Student: The target is a DUF4180 domain-containing protein, with this sequence: MNYQLVEKNSQTIIVVTSAEPPIATGKEANSFNEACMEHNALRLIVYAEALSEDFFNLRTGLAGEILQKFVNFSLQVAIVTTNGSLIQGRMKELLVESNRGNMFRVFASQAEAEIWLAGS

The starting minibinder is: MKPFSEMSFEELMEAFDKASGGADAEEFPPILFDLMRELRKRIENGDDEEEKEDYYYFLVRVALAFASVLWARRERRRRQ

The predicted pose of the binder on its target:
């Protein structure tokens, strides 16, 4: 898992740019929480390339499993993707609801995600 | 109110929407737990992939609602 630290408004943000292979299980997703704990960070940006396509297919159950881990560790998480075709059907409806909340949102750019996470 | 096990998917969504609109933080977590239990049961017993998508969608919505309750509680303590 490849990640960087970004400091914004005195907040440490973990930015996961990729994983080889992409994160495809809840067990593999423990790496997100471990990186956050290692750096005392509660804010996470994950590029869609770091996630298996199964994340965006609700029938796999992967999104529910990973999001539950984020909630359990009190993380605020932004997904960054420029590929809007990943977001269709029930996933699109879900993200409309999620974007009203403060736990999980999706953005087209890292800059937008940082503005949201740093303004919390 | 009839048991969640007797409700259709649409009825479960309506029950969730009404409970979230009521804004009673003490009542809301037990309702969320009961909804999660029923949704997981339907996922485990079902064999229709389209229905599984709807149930997983709703399960994630319920988890996000729970996160909102925890966030609101944290905000009240921070302002104290």
């Amino acid at each position: 898992m490849n990640y960087q630290l970004v400091e914004k408004n005195s907040q440490t943000i973990i930015v996961v740019t990729s994983a080889e292979p992409p994160i495809a299980t809840g067990k593999e997703a423990n790496s997100f929480n471990e990186a956050c704990m290692e750096h005392n960070a509660l804010r996470l940006i994950v590029y869609a390339e770091a996630l298996s396509e199964d994340f965006f297919n609700l029938r796999t159950g992967l999104a529910g499993e990973i999001l539950q881990k984020f909630v359990n560790f009190s993380l605020q998480v932004a997904i960054v993707t420029t590929n809007g075709s990943l977001i269709q059907g029930r996933m699109k409806e879900l993200l409309v609801e999620s974007n009203r909340g403060n736990m999980f949102r999706v953005f087209a750019s890292q800059a937008e995600a940082e503005i949201w996470l740093a303004g919390s | 109110m009839k048991p969640f096990s007797e409700m259709s998917f649409e009825e479960l969504m309506e029950a969730f929407d009404k409970a979230s609109g009521g804004a009673d933080a003490e009542e809301f977590p037990p309702i969320l737990f009961d909804l999660m239990r029923e949704l997981r049961k339907r996922i485990e017993n079902g064999d229709d992939e389209e229905e599984k998508e709807d149930y997983y969608y709703f399960l994630v919505r319920v988890a996000l609602a729970f996160a909102s309750v925890l966030w609101a509680r944290r905000e009240r303590r921070r302002r104290q």

All structures and binding outcomes here come from computation rather than experiment.

In the starting design, our first template, binder Tyr57 rests against target Leu58, Arg90, Glu93 and Leu94. Which is predicted to bind more tightly, the Y57I variant or the template?

Tutor: The template. The variant has no reliably predicted position on the target. Isoleucine is hydrophobic, but probably cannot span the surface that the tyrosine ring covers.

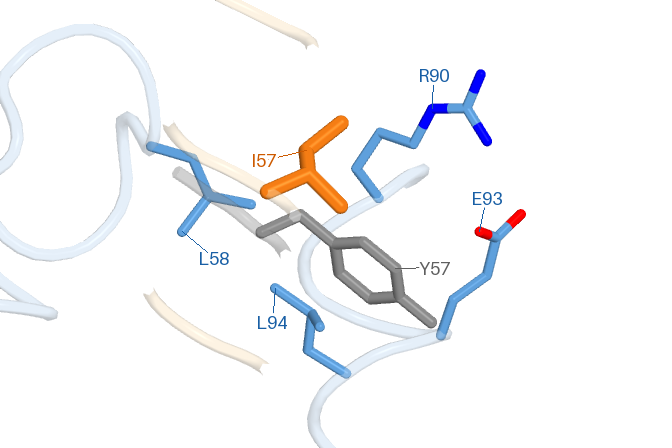
Y57I is shown with the old side chain gray, the new one orange, and target Leu58, Arg90, Glu93 and Leu94 blue. Here and below, any dashes link polar atoms that lie close in one sampled model; some don't hold up in repeat predictions, and the text doesn't count them.

Student: Binder Leu70, on helix 3, makes no consistent contact with the target. Is binding expected to be better with L70R?

Tutor: Yes, better, and this variant becomes the template. Arg70 brushes target Val71, Asn72 and Ser74, while binder Arg61 gains contact with target Leu94. A longer side chain with a polar tip may suit this partly polar patch.

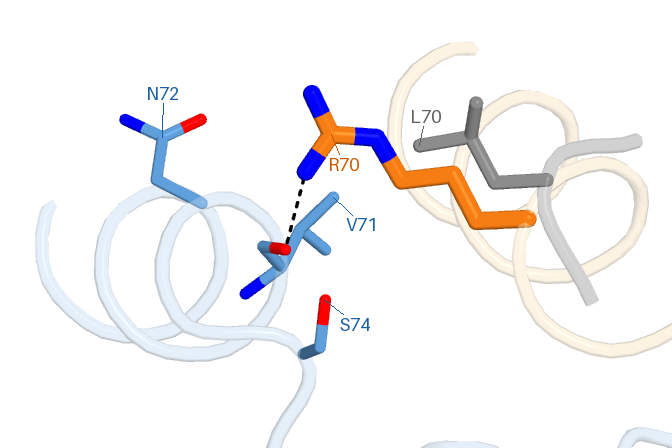
L70R is shown with target Val71, Asn72 and Ser74.

Student: Does Y57R improve complementarity where the binder's tyrosine meets target Leu58, Arg90, Glu93 and Leu94?

Tutor: No, predicted binding worsens sharply, and no dependable binding arrangement emerges. Length alone apparently cannot replace the ring, and a positive charge beside target Arg90 may add to the cost.

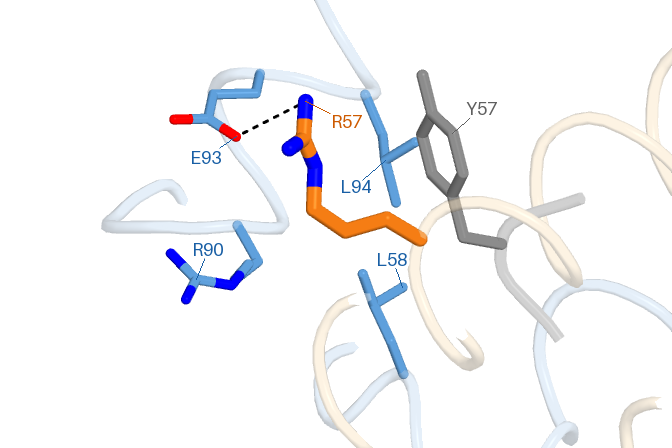
Y57R is shown with target Leu58, Arg90, Glu93 and Leu94.

Student: Binder Arg61, on helix 3, lies against target Leu94 and Glu97. Does R61H make the binder less sticky?

Tutor: Yes, far less sticky in the prediction, with its placement uncertain. Arginine can offer a hydrocarbon stem to the leucine and a positive tip to the glutamate. Histidine, shorter and mostly neutral, probably cannot do both.

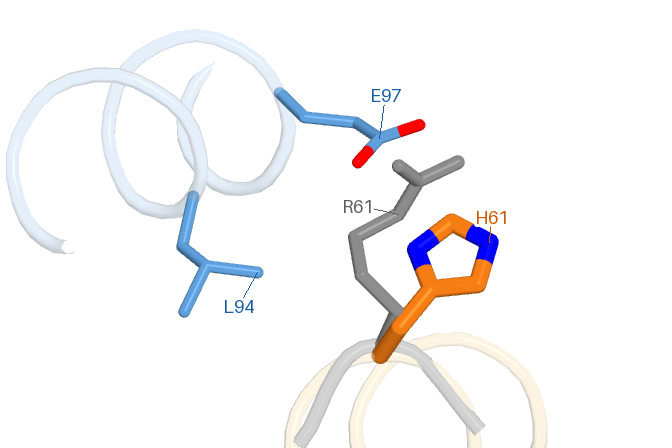
R61H is shown with target Leu94 and Glu97.

Student: One helical turn along, binder Leu64 sits against target Ser98. Compare the L64I variant with the template: which binds more tightly?

Tutor: The template is predicted to. Ile64 only grazes that serine, and binder Arg61 loses its packing against target Leu94. The two side chains are the same size, so branching nearer the backbone is the likely problem.

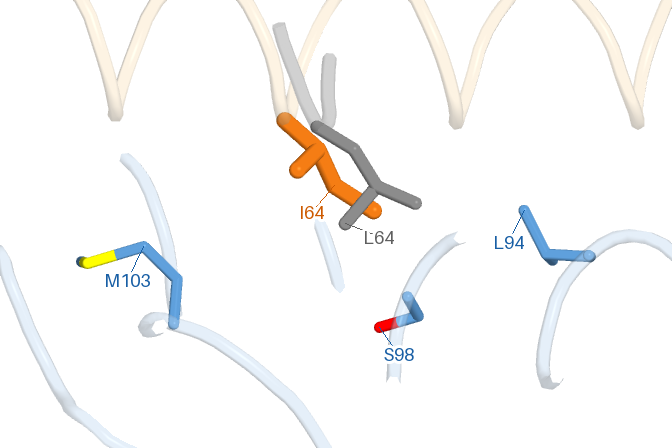
L64I is shown with target Leu94, Ser98 and Met103.

Student: Does the binder bind better with R61Y, which replaces its arginine beside target Leu94 and Glu97?

Tutor: No, it is predicted to bind worse, and the complex cannot be modelled with confidence. Tyrosine reaches further than histidine, but both results suggest that a rigid ring is a poor substitute for a flexible, positive side chain here.

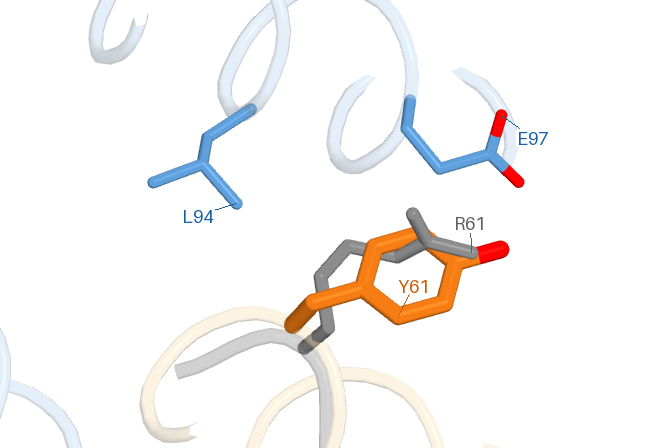
R61Y is shown with target Leu94 and Glu97.

Student: Does L64H improve the fit where the binder's leucine meets target Ser98?

Tutor: No, computed binding is much worse, and the new contacts are uncertain. Taken with L64I, this suggests that the site favors both leucine's shape and its nonpolar character.

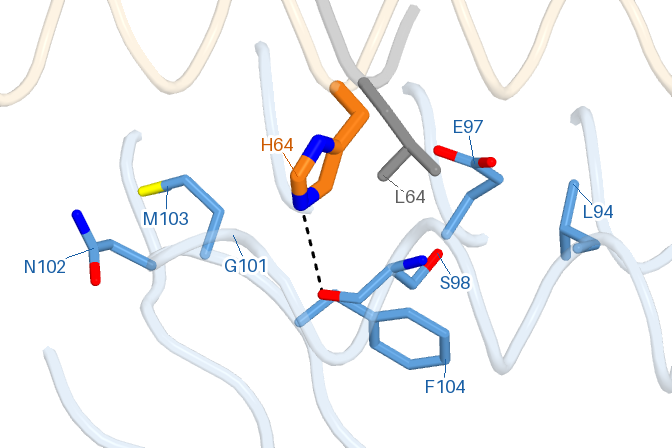
L64H is shown with target Leu94, Glu97, Ser98, Gly101, Asn102, Met103 and Phe104.

Student: Binder Glu49, early in helix 3, lightly touches target Arg59. Does the binder become less sticky with E49R?

Tutor: No, it is predicted to be about equally sticky, so the template stays. Arg49 has no lasting target contact, which may explain why charge reversal is tolerated. Elsewhere, binder Arg40 and Arg70 gain hydrogen bonds to target Gln68 and Ser74 respectively, and binder Trp71 meets target Met103, without net benefit.

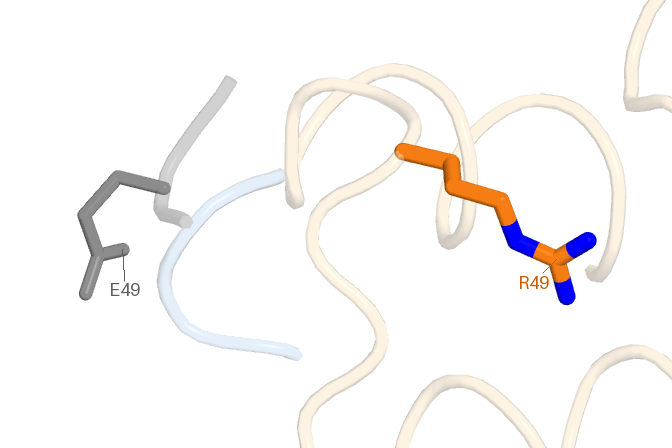
E49R is shown with the old binder laid onto the new pose and no target residue close enough to draw.

Student: In the template carrying L70R, binder Tyr57 still contacts target Leu58, Arg90, Glu93 and Leu94. Which binds more tightly, this template or its Y57I variant?

Tutor: The template, by a wide predicted margin. The variant again lacks a trustworthy placement, so binder Arg70 apparently cannot make up for the missing ring.

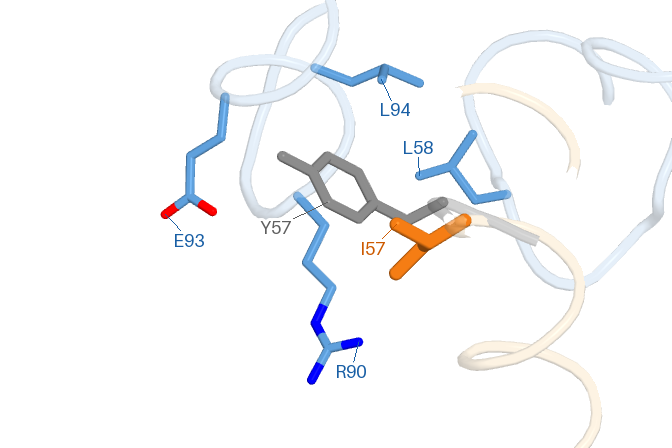
Y57I is shown with target Leu58, Arg90, Glu93 and Leu94.

Student: Binder Glu53, on helix 3, lies against target Arg59 and Arg90. Is binding better with E53F?

Tutor: No, it is predicted to be far worse, with no clear docking position. A negative side chain suits two neighboring arginines, and phenylalanine probably forfeits that attraction while adding bulk.

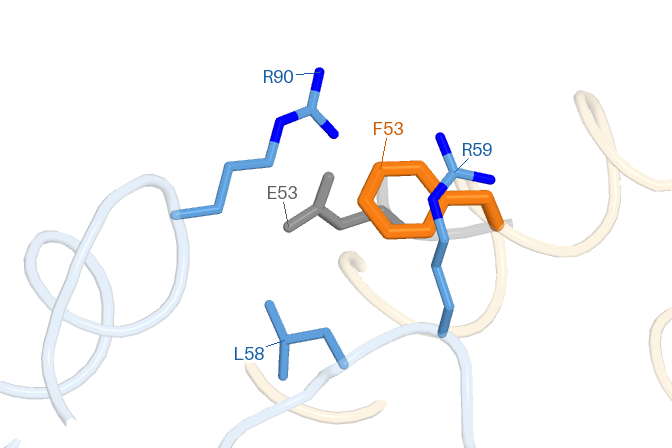
E53F is shown with target Leu58, Arg59 and Arg90.

Student: On helix 2, binder Met36 just grazes target Gln68. Does M36V improve complementarity?

Tutor: Yes, modelled binding improves, and M36V joins L70R in the template. Val36 has no persistent target contact, and binder Arg74 now sits near target Arg43, a pairing of like charges. These contacts do not explain the gain.

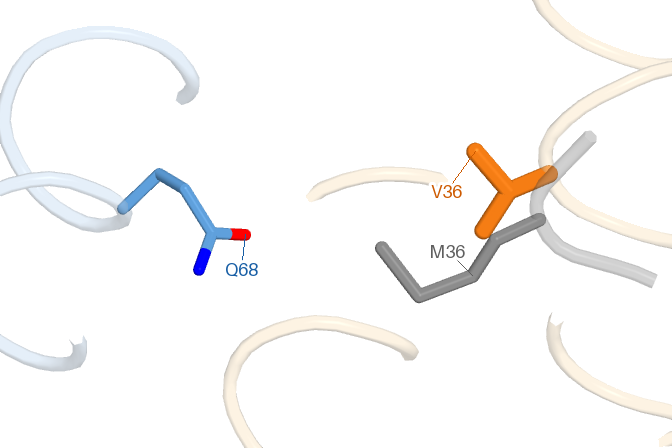
M36V is shown with target Gln68.

Student: Binder Phe66, on helix 3, makes only glancing contact with target Val71. Does F66R make the binder less sticky?

Tutor: No, its expected stickiness is about the same, and the edit is not kept. Arg66 rests on that valine and hydrogen-bonds to target Asn72. The new bond may merely repay the cost of taking polar groups out of water.

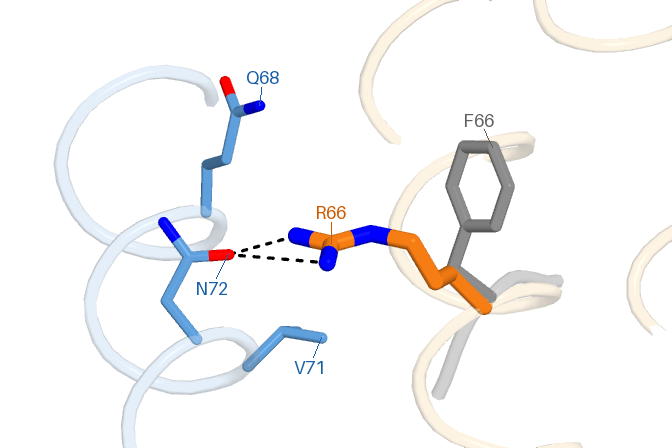
F66R is shown with target Gln68, Val71 and Asn72.

Student: Next door, binder Ala67 nestles against target Val71 and Met103. Which binds more tightly, the A67V variant or the template?

Tutor: The template is predicted to bind far more tightly. Val67 touches the same residues, and binder Phe66 gains packing against target Val71, so lost contacts are not the explanation. Perhaps valine is too bulky for a spot where alanine lets the helix sit close.

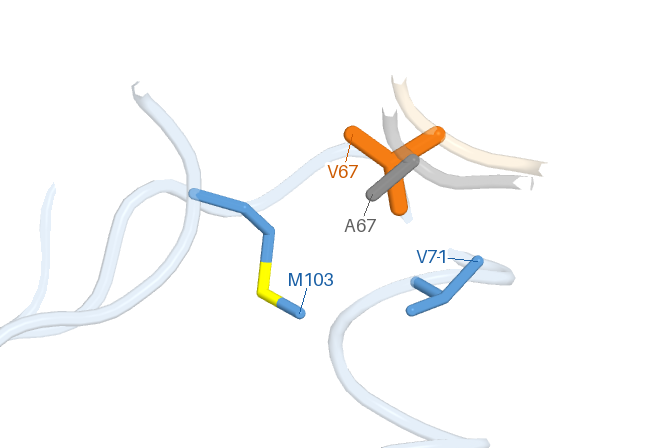
A67V is shown with target Val71 and Met103.

Student: Is binding better with Y57Q, which puts an amide where the binder's ring meets target Leu58, Arg90, Glu93 and Leu94?

Tutor: No, predicted binding is much worse, and the bound arrangement is unresolved. Branched nonpolar, charged and neutral polar replacements all lose here, which points to a need for tyrosine's broad aromatic face, though its hydroxyl could also matter.

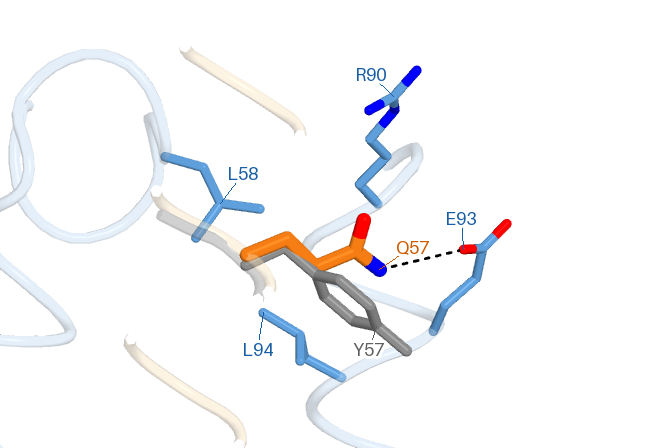
Y57Q is shown with target Leu58, Arg90, Glu93 and Leu94.

Student: Binder Val60, in the middle of helix 3, contacts target Leu94. Does V60F improve complementarity at the interface?

Tutor: Yes, computed binding improves, and this variant becomes the template. Phe60 keeps target Leu94 and also reaches target Ala63 and Leu67, probably filling hydrophobic space that valine leaves empty.

Its neighbors adjust too. Binder Ala63 and Leu64 now meet target Leu67, and binder Glu53 trades packing against target Arg90 for target Leu58. Binder Tyr57 and Arg61 lose their packing against target Glu93 and Glu97 respectively.

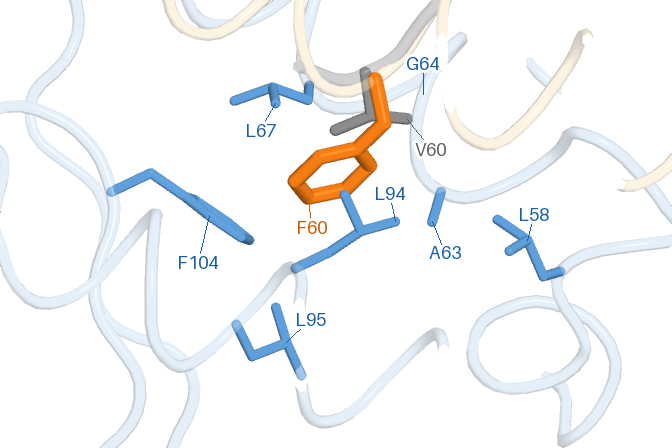
V60F is shown with target Leu58, Ala63, Gly64, Leu67, Leu94, Leu95 and Phe104.

Student: Binder Glu49 still skims target Arg59. With E49Q, does the binder become less sticky?

Tutor: No, the two look about equally sticky in the prediction, so the template keeps its glutamate. Gln49 holds no regular contact with the target. Since neither removing nor reversing the charge matters much, this position seems peripheral.

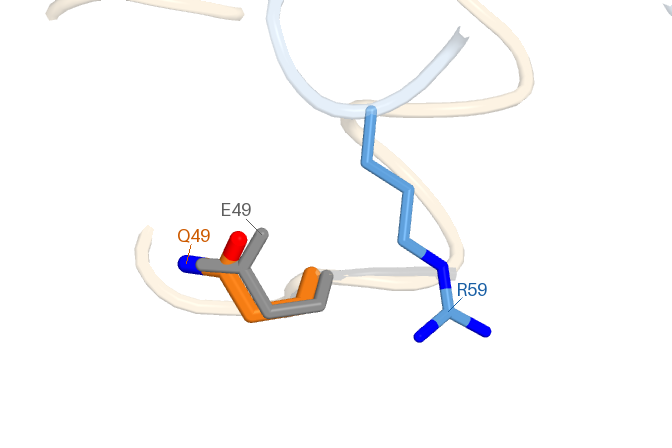
E49Q is shown with target Arg59.

Student: Which design comes out best overall?

Tutor: The one carrying M36V, V60F and L70R. It is predicted to bind far better than the starting design, and its interface is modelled with confidence. Its sequence is: MKPFSEMSFEELMEAFDKASGGADAEEFPPILFDLVRELRKRIENGDDEEEKEDYYYFLFRVALAFASVRWARRERRRRQ

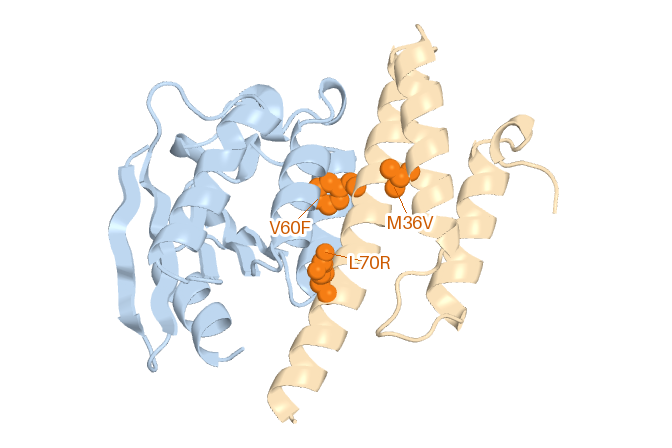
The whole final complex is shown with the target pale blue, the binder pale orange and the side chains that differ from the start as orange spheres.

Student: What does this target want from a binder?

Tutor: The predictions favor one helix, here helix 3, with a hydrophobic center and polar flanks. At the center, they favor aromatic rings at binder positions 57 and 60: tyrosine across target Leu58, Arg90 and Leu94, and phenylalanine against target Ala63, Leu67 and Leu94. Further along, they favor leucine at binder position 64 and a small alanine at 67, the latter against target Val71 and Met103.

Around that center, the modelled charges pair up. Binder Glu53, Asp54 and Arg61 form salt bridges with target Arg59, Arg90 and Glu97 respectively. A long polar side chain is favored at binder position 70, where arginine hydrogen-bonds to the backbone of target Val71. Binder Tyr56, Trp71 and Arg74 also make contacts, although no variant tests them. Valine is favored at binder position 36 for unclear reasons, while positions 49 and 66 tolerate the edits tried.

The predictions argue against removing the binder's ring at 57, putting rings in place of its charges at 53 or 61, swapping its leucine at 64 for isoleucine or histidine, and adding bulk at 67.